The target is peptide deformylase from Chryseobacterium, an enzyme that removes the formyl group from newly made proteins. The site combines helices carrying hydrophobic side chains with several loops and a strand.

The target sequence, possibly one domain of the protein: MLSFSAEINPTDPNTAVLVKRMKESLLSTDGGVGIAAPQVGINRRIIWVQRFDKEGTPLEYFINPVIVWRSDLQNLGPEGDLSIPDFRDQFYRSKVIQLEYVDLKGQKYSEIVEGFTAVIFQHEIDHLFGILISDKKEKEKNDSYKKVEAYQKSDLNRR

The starting design, a helical minibinder of 64 residues: MTVMEIVFEKFLKRMKSKSEEERDEFLDEFREKFGDFKDDDELFEMMMNDEEVFNFIFGFILSQ

Structure prediction before any mutation:
Amino acid sequence: MLSFSAEINPTDPNTAVLVKRMKESLLSTDGGVGIAAPQVGINRRIIWVQRFDKEGTPLEYFINPVIVWRSDLQNLGPEGDLSIPDFRDQFYRSKVIQLEYVDLKGQKYSEIVEGFTAVIFQHEIDHLFGILISDKKEKEKNDSYKKVEAYQKSDLNRR
Amino acid sequence: MTVMEIVFEKFLKRMKSKSEEERDEFLDEFREKFGDFKDDDELFEMMMNDEEVFNFIFGFILSQ
């Protein structure tokens, strides 16, 4: 059953404990590039993302993250979901997002993220709101024309 | 280490962590879309040269 994650007090000492445990869980996962708290049974709005847009591709945490703006341009790519074993299908993600979040000191941030890092953020944040890849695919089916055009450009480069 | 090399290393680790059935399913779908490859070096070259191949591999990494 899907459930929405709750915001968490970033300065509560337990929040730092959860953030650290999530990093350990991500590092123990072979090939992981991000994690959301619901994936480890924590119904709170905490994620870790590997920052491929920064030198050294560091792992960073984000508390109460929210996407406040998305570009109209989208990438099509296959994605899976741990809550639906063996599910993989094509999925649209915005190329550029504006992200707001807090750190463990409660300091607020806003930044623009693009590329595969933006895809990771969208994937992990969808988990916080109970949005499955299958749900998003169904919604995008109804907005067909511009998405089909993007597919065809990408497909032609392959052929 | 380049970003593309890091992504590919993570892909290989993820493949090793999956069951034989999960690996076979990925590879069958990959071959249908992109054709055969003979080894990891060729797969890496395909990933570097084709955005759709990259997206397919990156999506597999995201599927934790």

Every structure and every effect on binding here comes from prediction, not experiment.

The binder meets the target mainly through its first and fourth helices. Each round changes several binder residues together in the best design so far, the reference, so explanations are inferences.

Round 1 makes V7I, K33L and F58A. Val7 rests on the target's Phe52, Lys33 grazes its Gln90, and Phe58 lies against its Phe116 and Ile120. Predicted binding is improved, and this variant becomes the reference. Ile7 reaches both Phe52 and Phe116, Ala58 keeps only Phe116, and Leu33 has no lasting contact. The pose shifts, bringing the binder's Leu62 against the target's Phe116 while the binder's Arg14 loses a hydrogen bond. Removing a ring while enlarging a nearby aliphatic side chain may let the helices seat better.

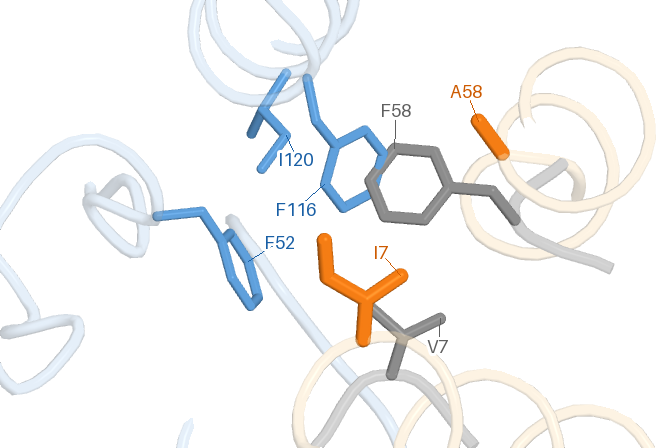
F58A and V7I, with old side chains gray, new ones orange, and the target's Phe52, Phe116 and Ile120 blue. Only one of the repeated predictions is pictured each time, with dashes for its possible hydrogen bonds; the text goes by what most predictions agree on, which may be fewer bonds.

Round 2 tries K10Q, K13H and F56M. Lys10, in the first helix, lies along the target's Gly31 and Val33 and hydrogen bonds to Gln50 and the Gly32 backbone. Lys13 brushes the target's Asp30 and Gly31, and Phe56 sits on its Pro78. The predicted effect is strongly negative, and the binder can no longer be placed reliably. Glutamine, shorter and uncharged, may fail to reproduce the hydrogen bonds of Lys10.

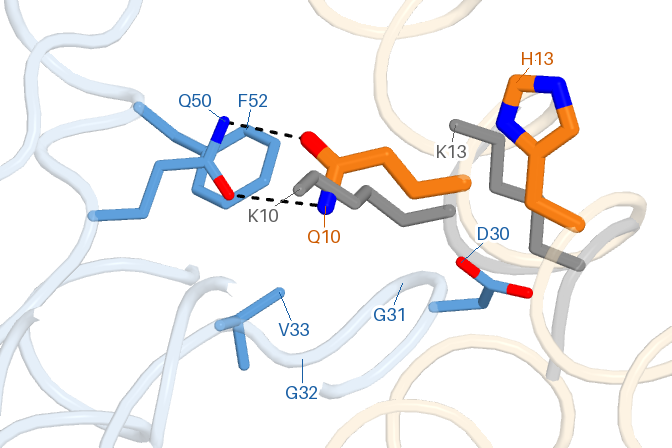
K10Q and K13H beside the target's Asp30 to Val33 and Gln50.

Round 3 combines E25K, K38E and I61W. Glu25 skims the target's Leu82, Lys38 is in a loop without steady contact, and Ile61 leans on the target's Val33. Predicted binding is greatly reduced, with no dependable complex. Tryptophan may be too bulky beside Val33, though either charge reversal could contribute.

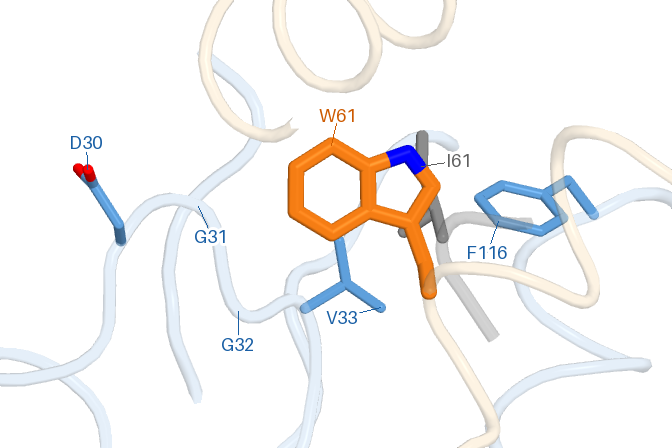
I61W near the target's Gly31, Val33 and Phe116.

Round 4 brings I6K, I7V and A58F. Ile6 touches the target's Phe52 and Thr57, Ile7 its Phe52 and Phe116, and Ala58 its Phe116. The result is a large negative predicted effect and an uncertain pose. Since Val7 and Phe58 merely restore starting residues, suspicion falls on Lys6, which puts a charge against an aromatic ring.

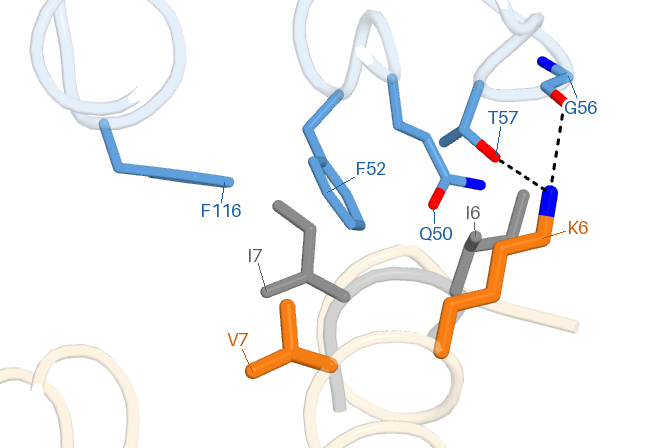
I6K and I7V with the target's Phe52, Thr57 and Phe116.

In round 5, F54D and F56K replace fourth-helix rings that contact the target's Phe116 and Pro78, respectively. Predicted binding is sharply reduced, and no clear docking emerges. Exchanging both rings for charges probably removes too much hydrophobic surface.

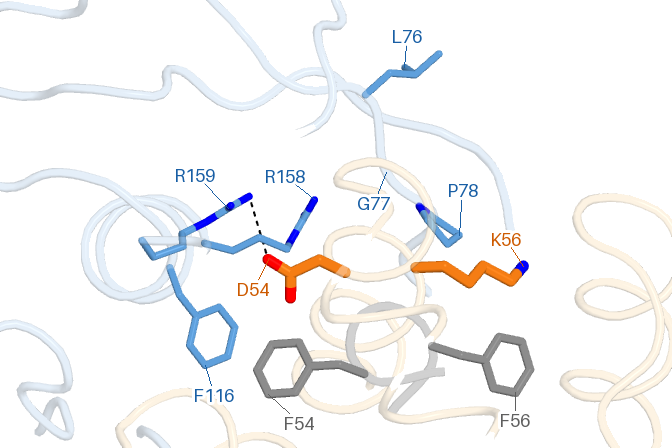
F56K and F54D with the target's Pro78 and Phe116.

Round 6 introduces S17M, E29K and L62Q. Ser17 meets the target's Asp30, and Glu29 its Pro78 and Arg88. Leu62 nestles among the target's Phe116, Ile120 and His123, with a backbone hydrogen bond to the histidine. The predicted effect is heavily negative, leaving the binder's position unresolved. A polar amide seems ill suited to that largely hydrophobic recess, and Lys29 could be repelled by Arg88.

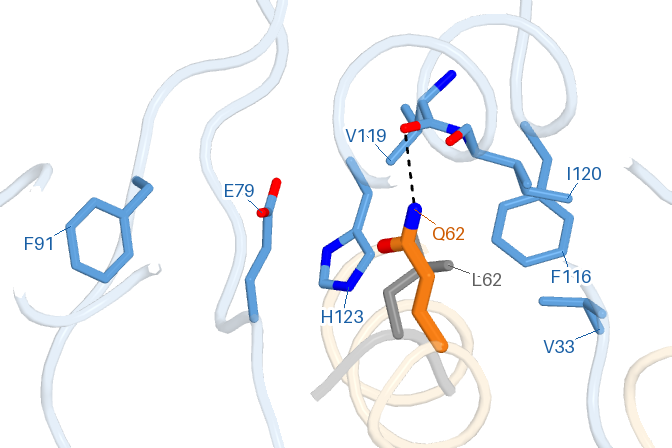
L62Q among the target's Phe116, Ile120 and His123.

Round 7 pairs V3M with K10L. Val3 touches the target's Phe52, and Lys10 bonds to its Gly32 and Gln50. Predicted binding is much reduced, without a trustworthy pose. Leucine can mimic the hydrocarbon stem of lysine but not its amino group, which again suggests that those hydrogen bonds matter.

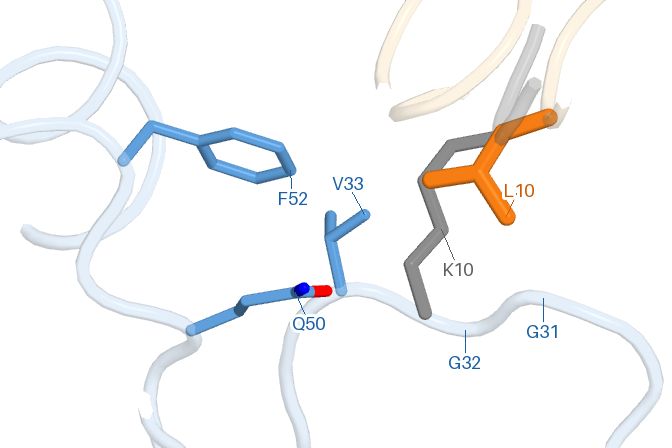
K10L beside the target's Gly32, Val33 and Gln50.

Round 8 tests I7W, E51S and F54L. Ile7 bridges the target's Phe52 and Phe116, Glu51 forms a salt bridge with its Lys95, and Phe54 rests on its Phe116. A strongly negative predicted effect follows, and the complex is ill defined. Crowding by tryptophan, the missing charge pair and the missing ring are all plausible causes.

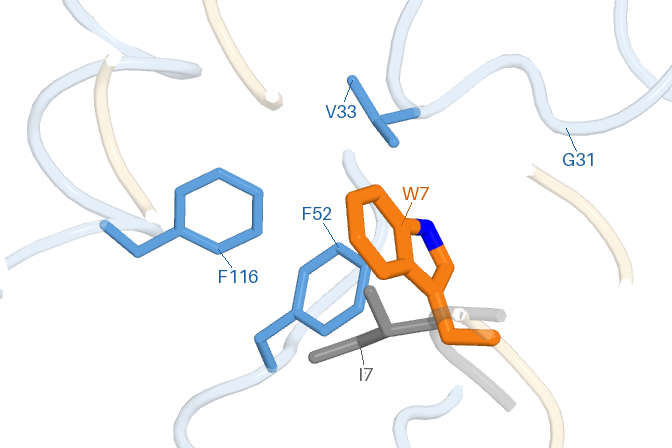
I7W with the target's Phe52 and Phe116.

Round 9 makes V3F and K13H, where Val3 adjoins the target's Phe52 and Lys13 only skirts its Asp30 and Gly31. Predicted binding is greatly reduced, with no settled placement. Such modest contacts do not explain so large a loss, although both variants carrying His13 have now fared badly.

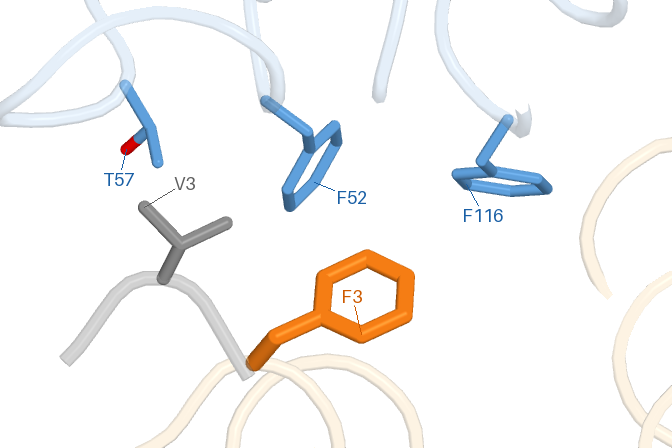
V3F near the target's Phe52, Thr57 and Phe116.

Round 10 combines E21D, F54L and G59D. Glu21 has no regular partner, Phe54 lies on the target's Phe116, and Gly59 grazes its Glu79. The predicted effect is strongly negative. In a shifted pose, Asp21 and Leu54 make no steady contact, and Asp59 presses against the target's Phe91. The binder's Phe56 also leaves the target's Pro78, and its Leu62 leaves Phe116. Leucine apparently cannot stand in for the ring at 54, and a carboxylate is probably a poor partner for Phe91.

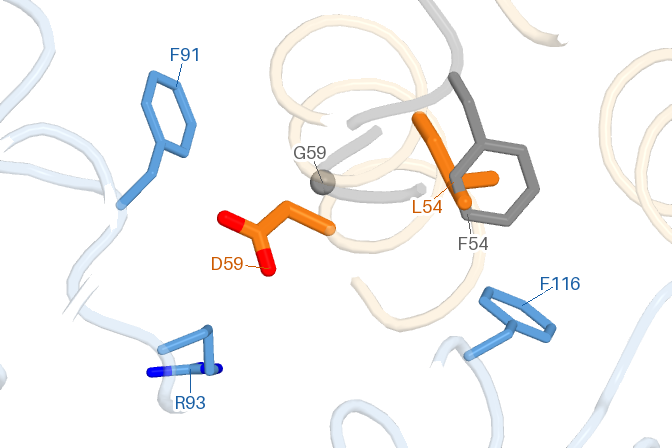
G59D and F54L with the target's Phe91, Arg93 and Phe116.

Round 11 tries E25K, D50N and Q64L. Glu25 lightly touches the target's Leu82, Asp50 has no steady partner, and the terminal Gln64 brushes the target's Gln39. Predicted binding is severely reduced, and the docking becomes unreliable. These slight contacts offer no explanation, but E25K is shared with round 3.

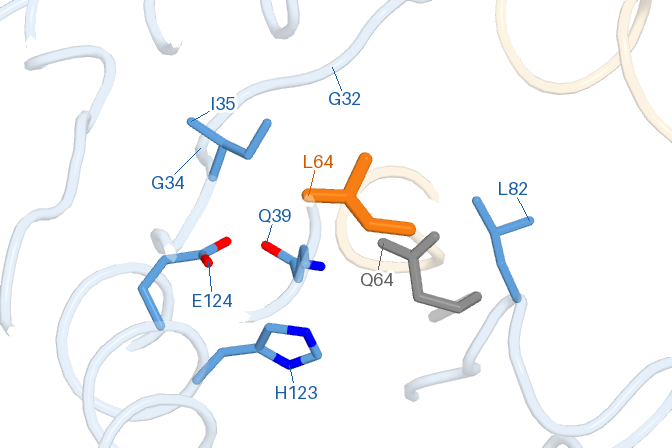
Q64L near the target's Gly34, Gln39 and Leu82.

Round 12 brings I7V, I61V and S63A. Ile7 spans the target's Phe52 and Phe116, Ile61 contacts its Val33, and Ser63 makes no consistent contact. The predicted effect is large and negative, with no convincing complex. Each change trims very little, but shortening two hydrophobic contacts together may loosen the fit.

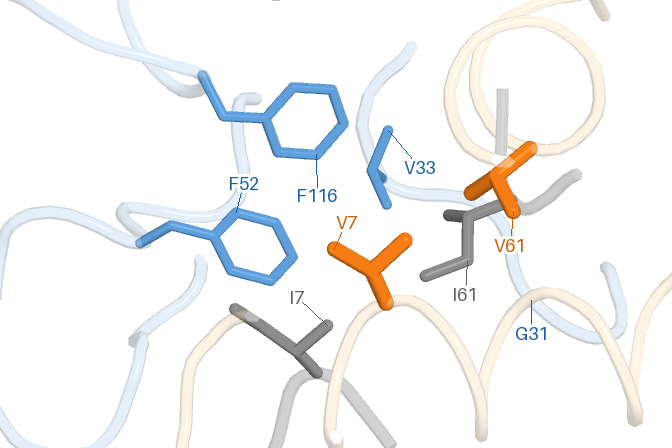
I7V and I61V with the target's Val33, Phe52 and Phe116.

Round 13 introduces I7L, G59M and L62Q. Ile7 sits against the target's Phe52 and Phe116, Gly59 skims its Glu79, and Leu62 fills the recess by its Ile120 and His123. Predicted binding is much reduced, and the pose is again undetermined. Gln62 recurs from round 6, making it a likely culprit, though the other changes cannot be cleared.

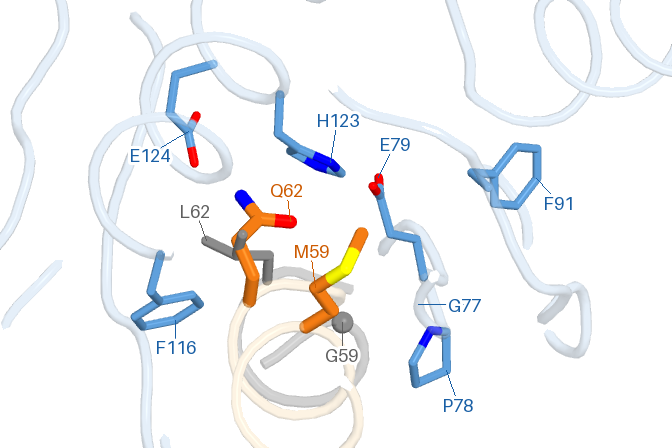
L62Q and G59M with the target's Glu79, Phe91, Phe116 and His123.

Round 14 pairs G59I with I61L in the fourth helix, where Gly59 hardly reaches the target's Glu79 and Ile61 rests on its Val33. Predicted binding is greatly improved, and both changes enter the reference. Ile59 lies against the target's Leu76 and Phe91, while Leu61 only brushes its Gly31. Elsewhere, the binder's Lys10 gains the target's Phe52, Leu33 gains Pro78, and Arg14 recovers its hydrogen bond to the Asp30 backbone. Isoleucine probably fills hydrophobic space that glycine left empty and aspartate suited poorly, though its share of the gain is not isolated.

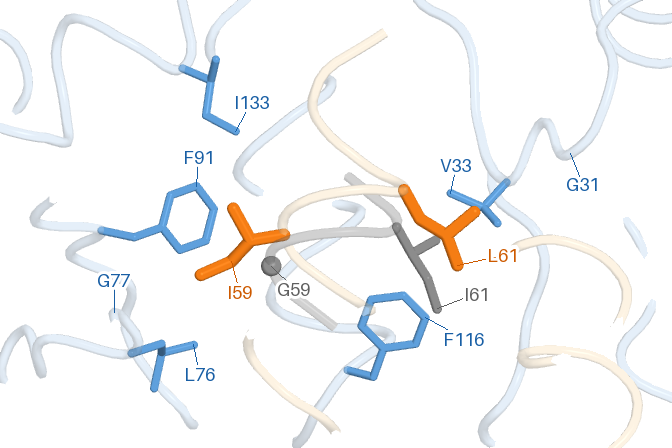
G59I and I61L with the target's Gly31, Val33, Leu76 and Phe91.

Round 15 makes K13L, E32K and L62I. In the new reference, Lys13 touches the target's Asp30, Glu32 grazes its Leu82, and Leu62 contacts its Phe91, Ile120 and His123. The predicted effect is positive, and all three changes are carried forward. Leu13 stays on Asp30, and Lys32 has no stable contact. Ile62 exchanges Phe91 for Phe116 and Val119, keeping Ile120 and the backbone bond to His123. In the binder's second helix, Glu25 now meets the target's Ile84, and Glu29 touches Leu82 and hydrogen bonds to Ser83, although the binder's Ile6 loses the target's Thr57. Unlike glutamine, isoleucine keeps position 62 hydrophobic, and its branching may fit the recess better.

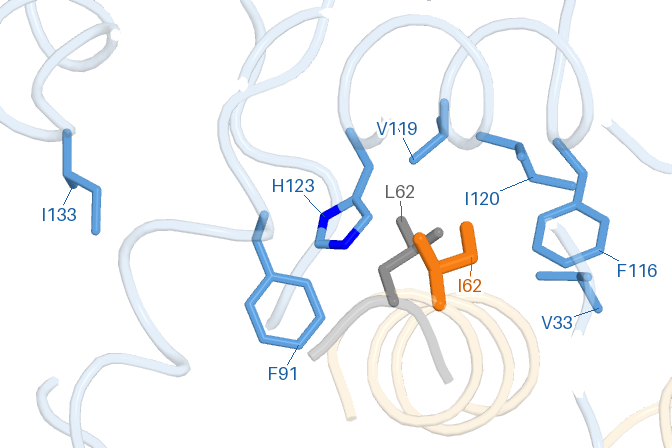
L62I among the target's Phe116, Val119, Ile120 and His123.

Round 16 tests K10T, N55I and F56W. Lys10 still bonds to the target's Gly32 and Gln50, Asn55 hydrogen bonds to its Leu76 backbone, and Phe56 is now surrounded by its Pro78, Leu82, Phe87 and Phe91. Predicted binding is greatly reduced, with no credible pose. Threonine is probably too short to reach the partners of lysine, isoleucine cannot form the side-chain bond of asparagine, and tryptophan may overfill the pocket.

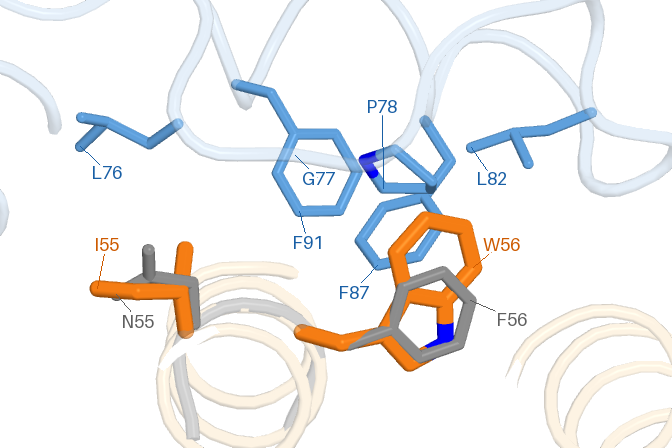
F56W and N55I, laid onto the earlier design's pose, with the target's Leu76, Pro78, Leu82, Phe87 and Phe91.

Round 17 combines L33I, F56E and L61M. Leu33 touches the target's Pro78, Phe56 occupies the pocket beside it, and Leu61 lies on the target's Gly31 and Val33. The predicted effect is negative. Ile33 keeps Pro78, Glu56 forms a salt bridge with the target's Arg88, and Met61 moves to its Phe116. The binder's Lys10 loses the target's Val33 and Phe52, and Glu25 loses Ile84. The salt bridge, despite some new contacts elsewhere, seems not to repay the lost hydrophobic packing.

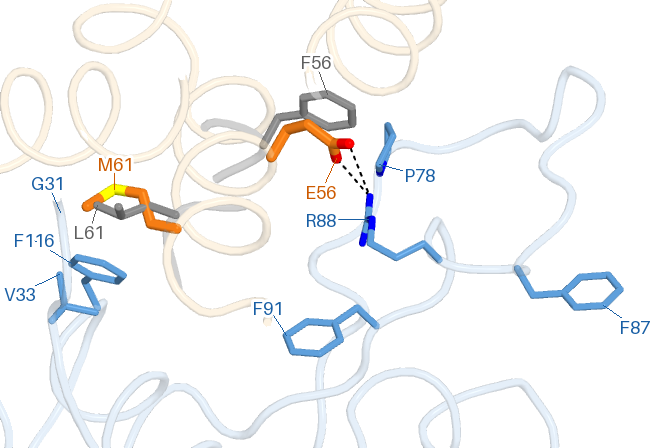
F56E and L61M with the target's Val33, Pro78, Arg88 and Phe116.

The best design overall comes from round 15 and carries V7I, K13L, E32K, K33L, F58A, G59I, I61L and L62I. Its predicted binding is greatly improved over the start, and its interface is modelled with confidence.

Its sequence: MTVMEIIFEKFLLRMKSKSEEERDEFLDEFRKLFGDFKDDDELFEMMMNDEEVFNFIAIFLISQ

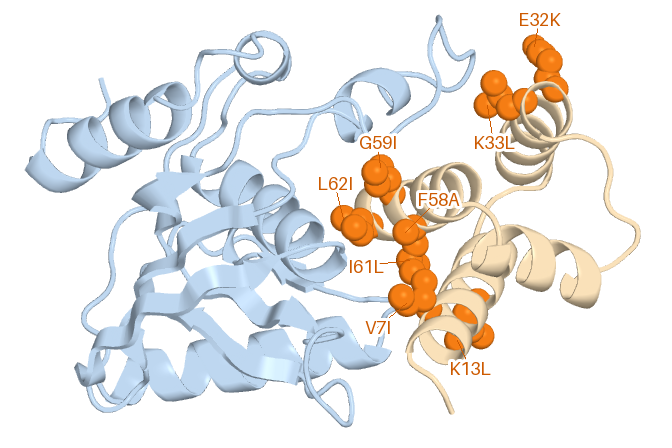
The final complex, with the target pale blue, the binder pale orange, and side chains that differ from the start as orange spheres.

For this target, the predictions favor a hydrophobic core of well-matched side chains. In the binder's first helix, that means Val3, Ile6 and Ile7 against the target's Phe52. In the fourth, it means Phe54 and a small Ala58 on the target's Phe116, Phe56 between Pro78 and Phe91, Ile59 against Leu76 and Phe91, Leu61 beside Val33, and Ile62 in the recess by Ile120 and His123. Polar anchors surround this core: the binder's Lys10 to the target's Gly32 and Gln50, Arg14 to the Asp30 and Gly31 backbone, Glu29 to Ser83, Asn55 to Leu76, and Ser63 to Gln90.

The predictions disfavor replacing the binder's Lys10, Phe54 or Phe56, putting charged or polar groups at 6, 59 or 62, and putting tryptophan at 7 or 61. His13 and Lys25 also appear only in poor variants. Because no change is tested alone, the positions with repeated outcomes offer the firmest guidance.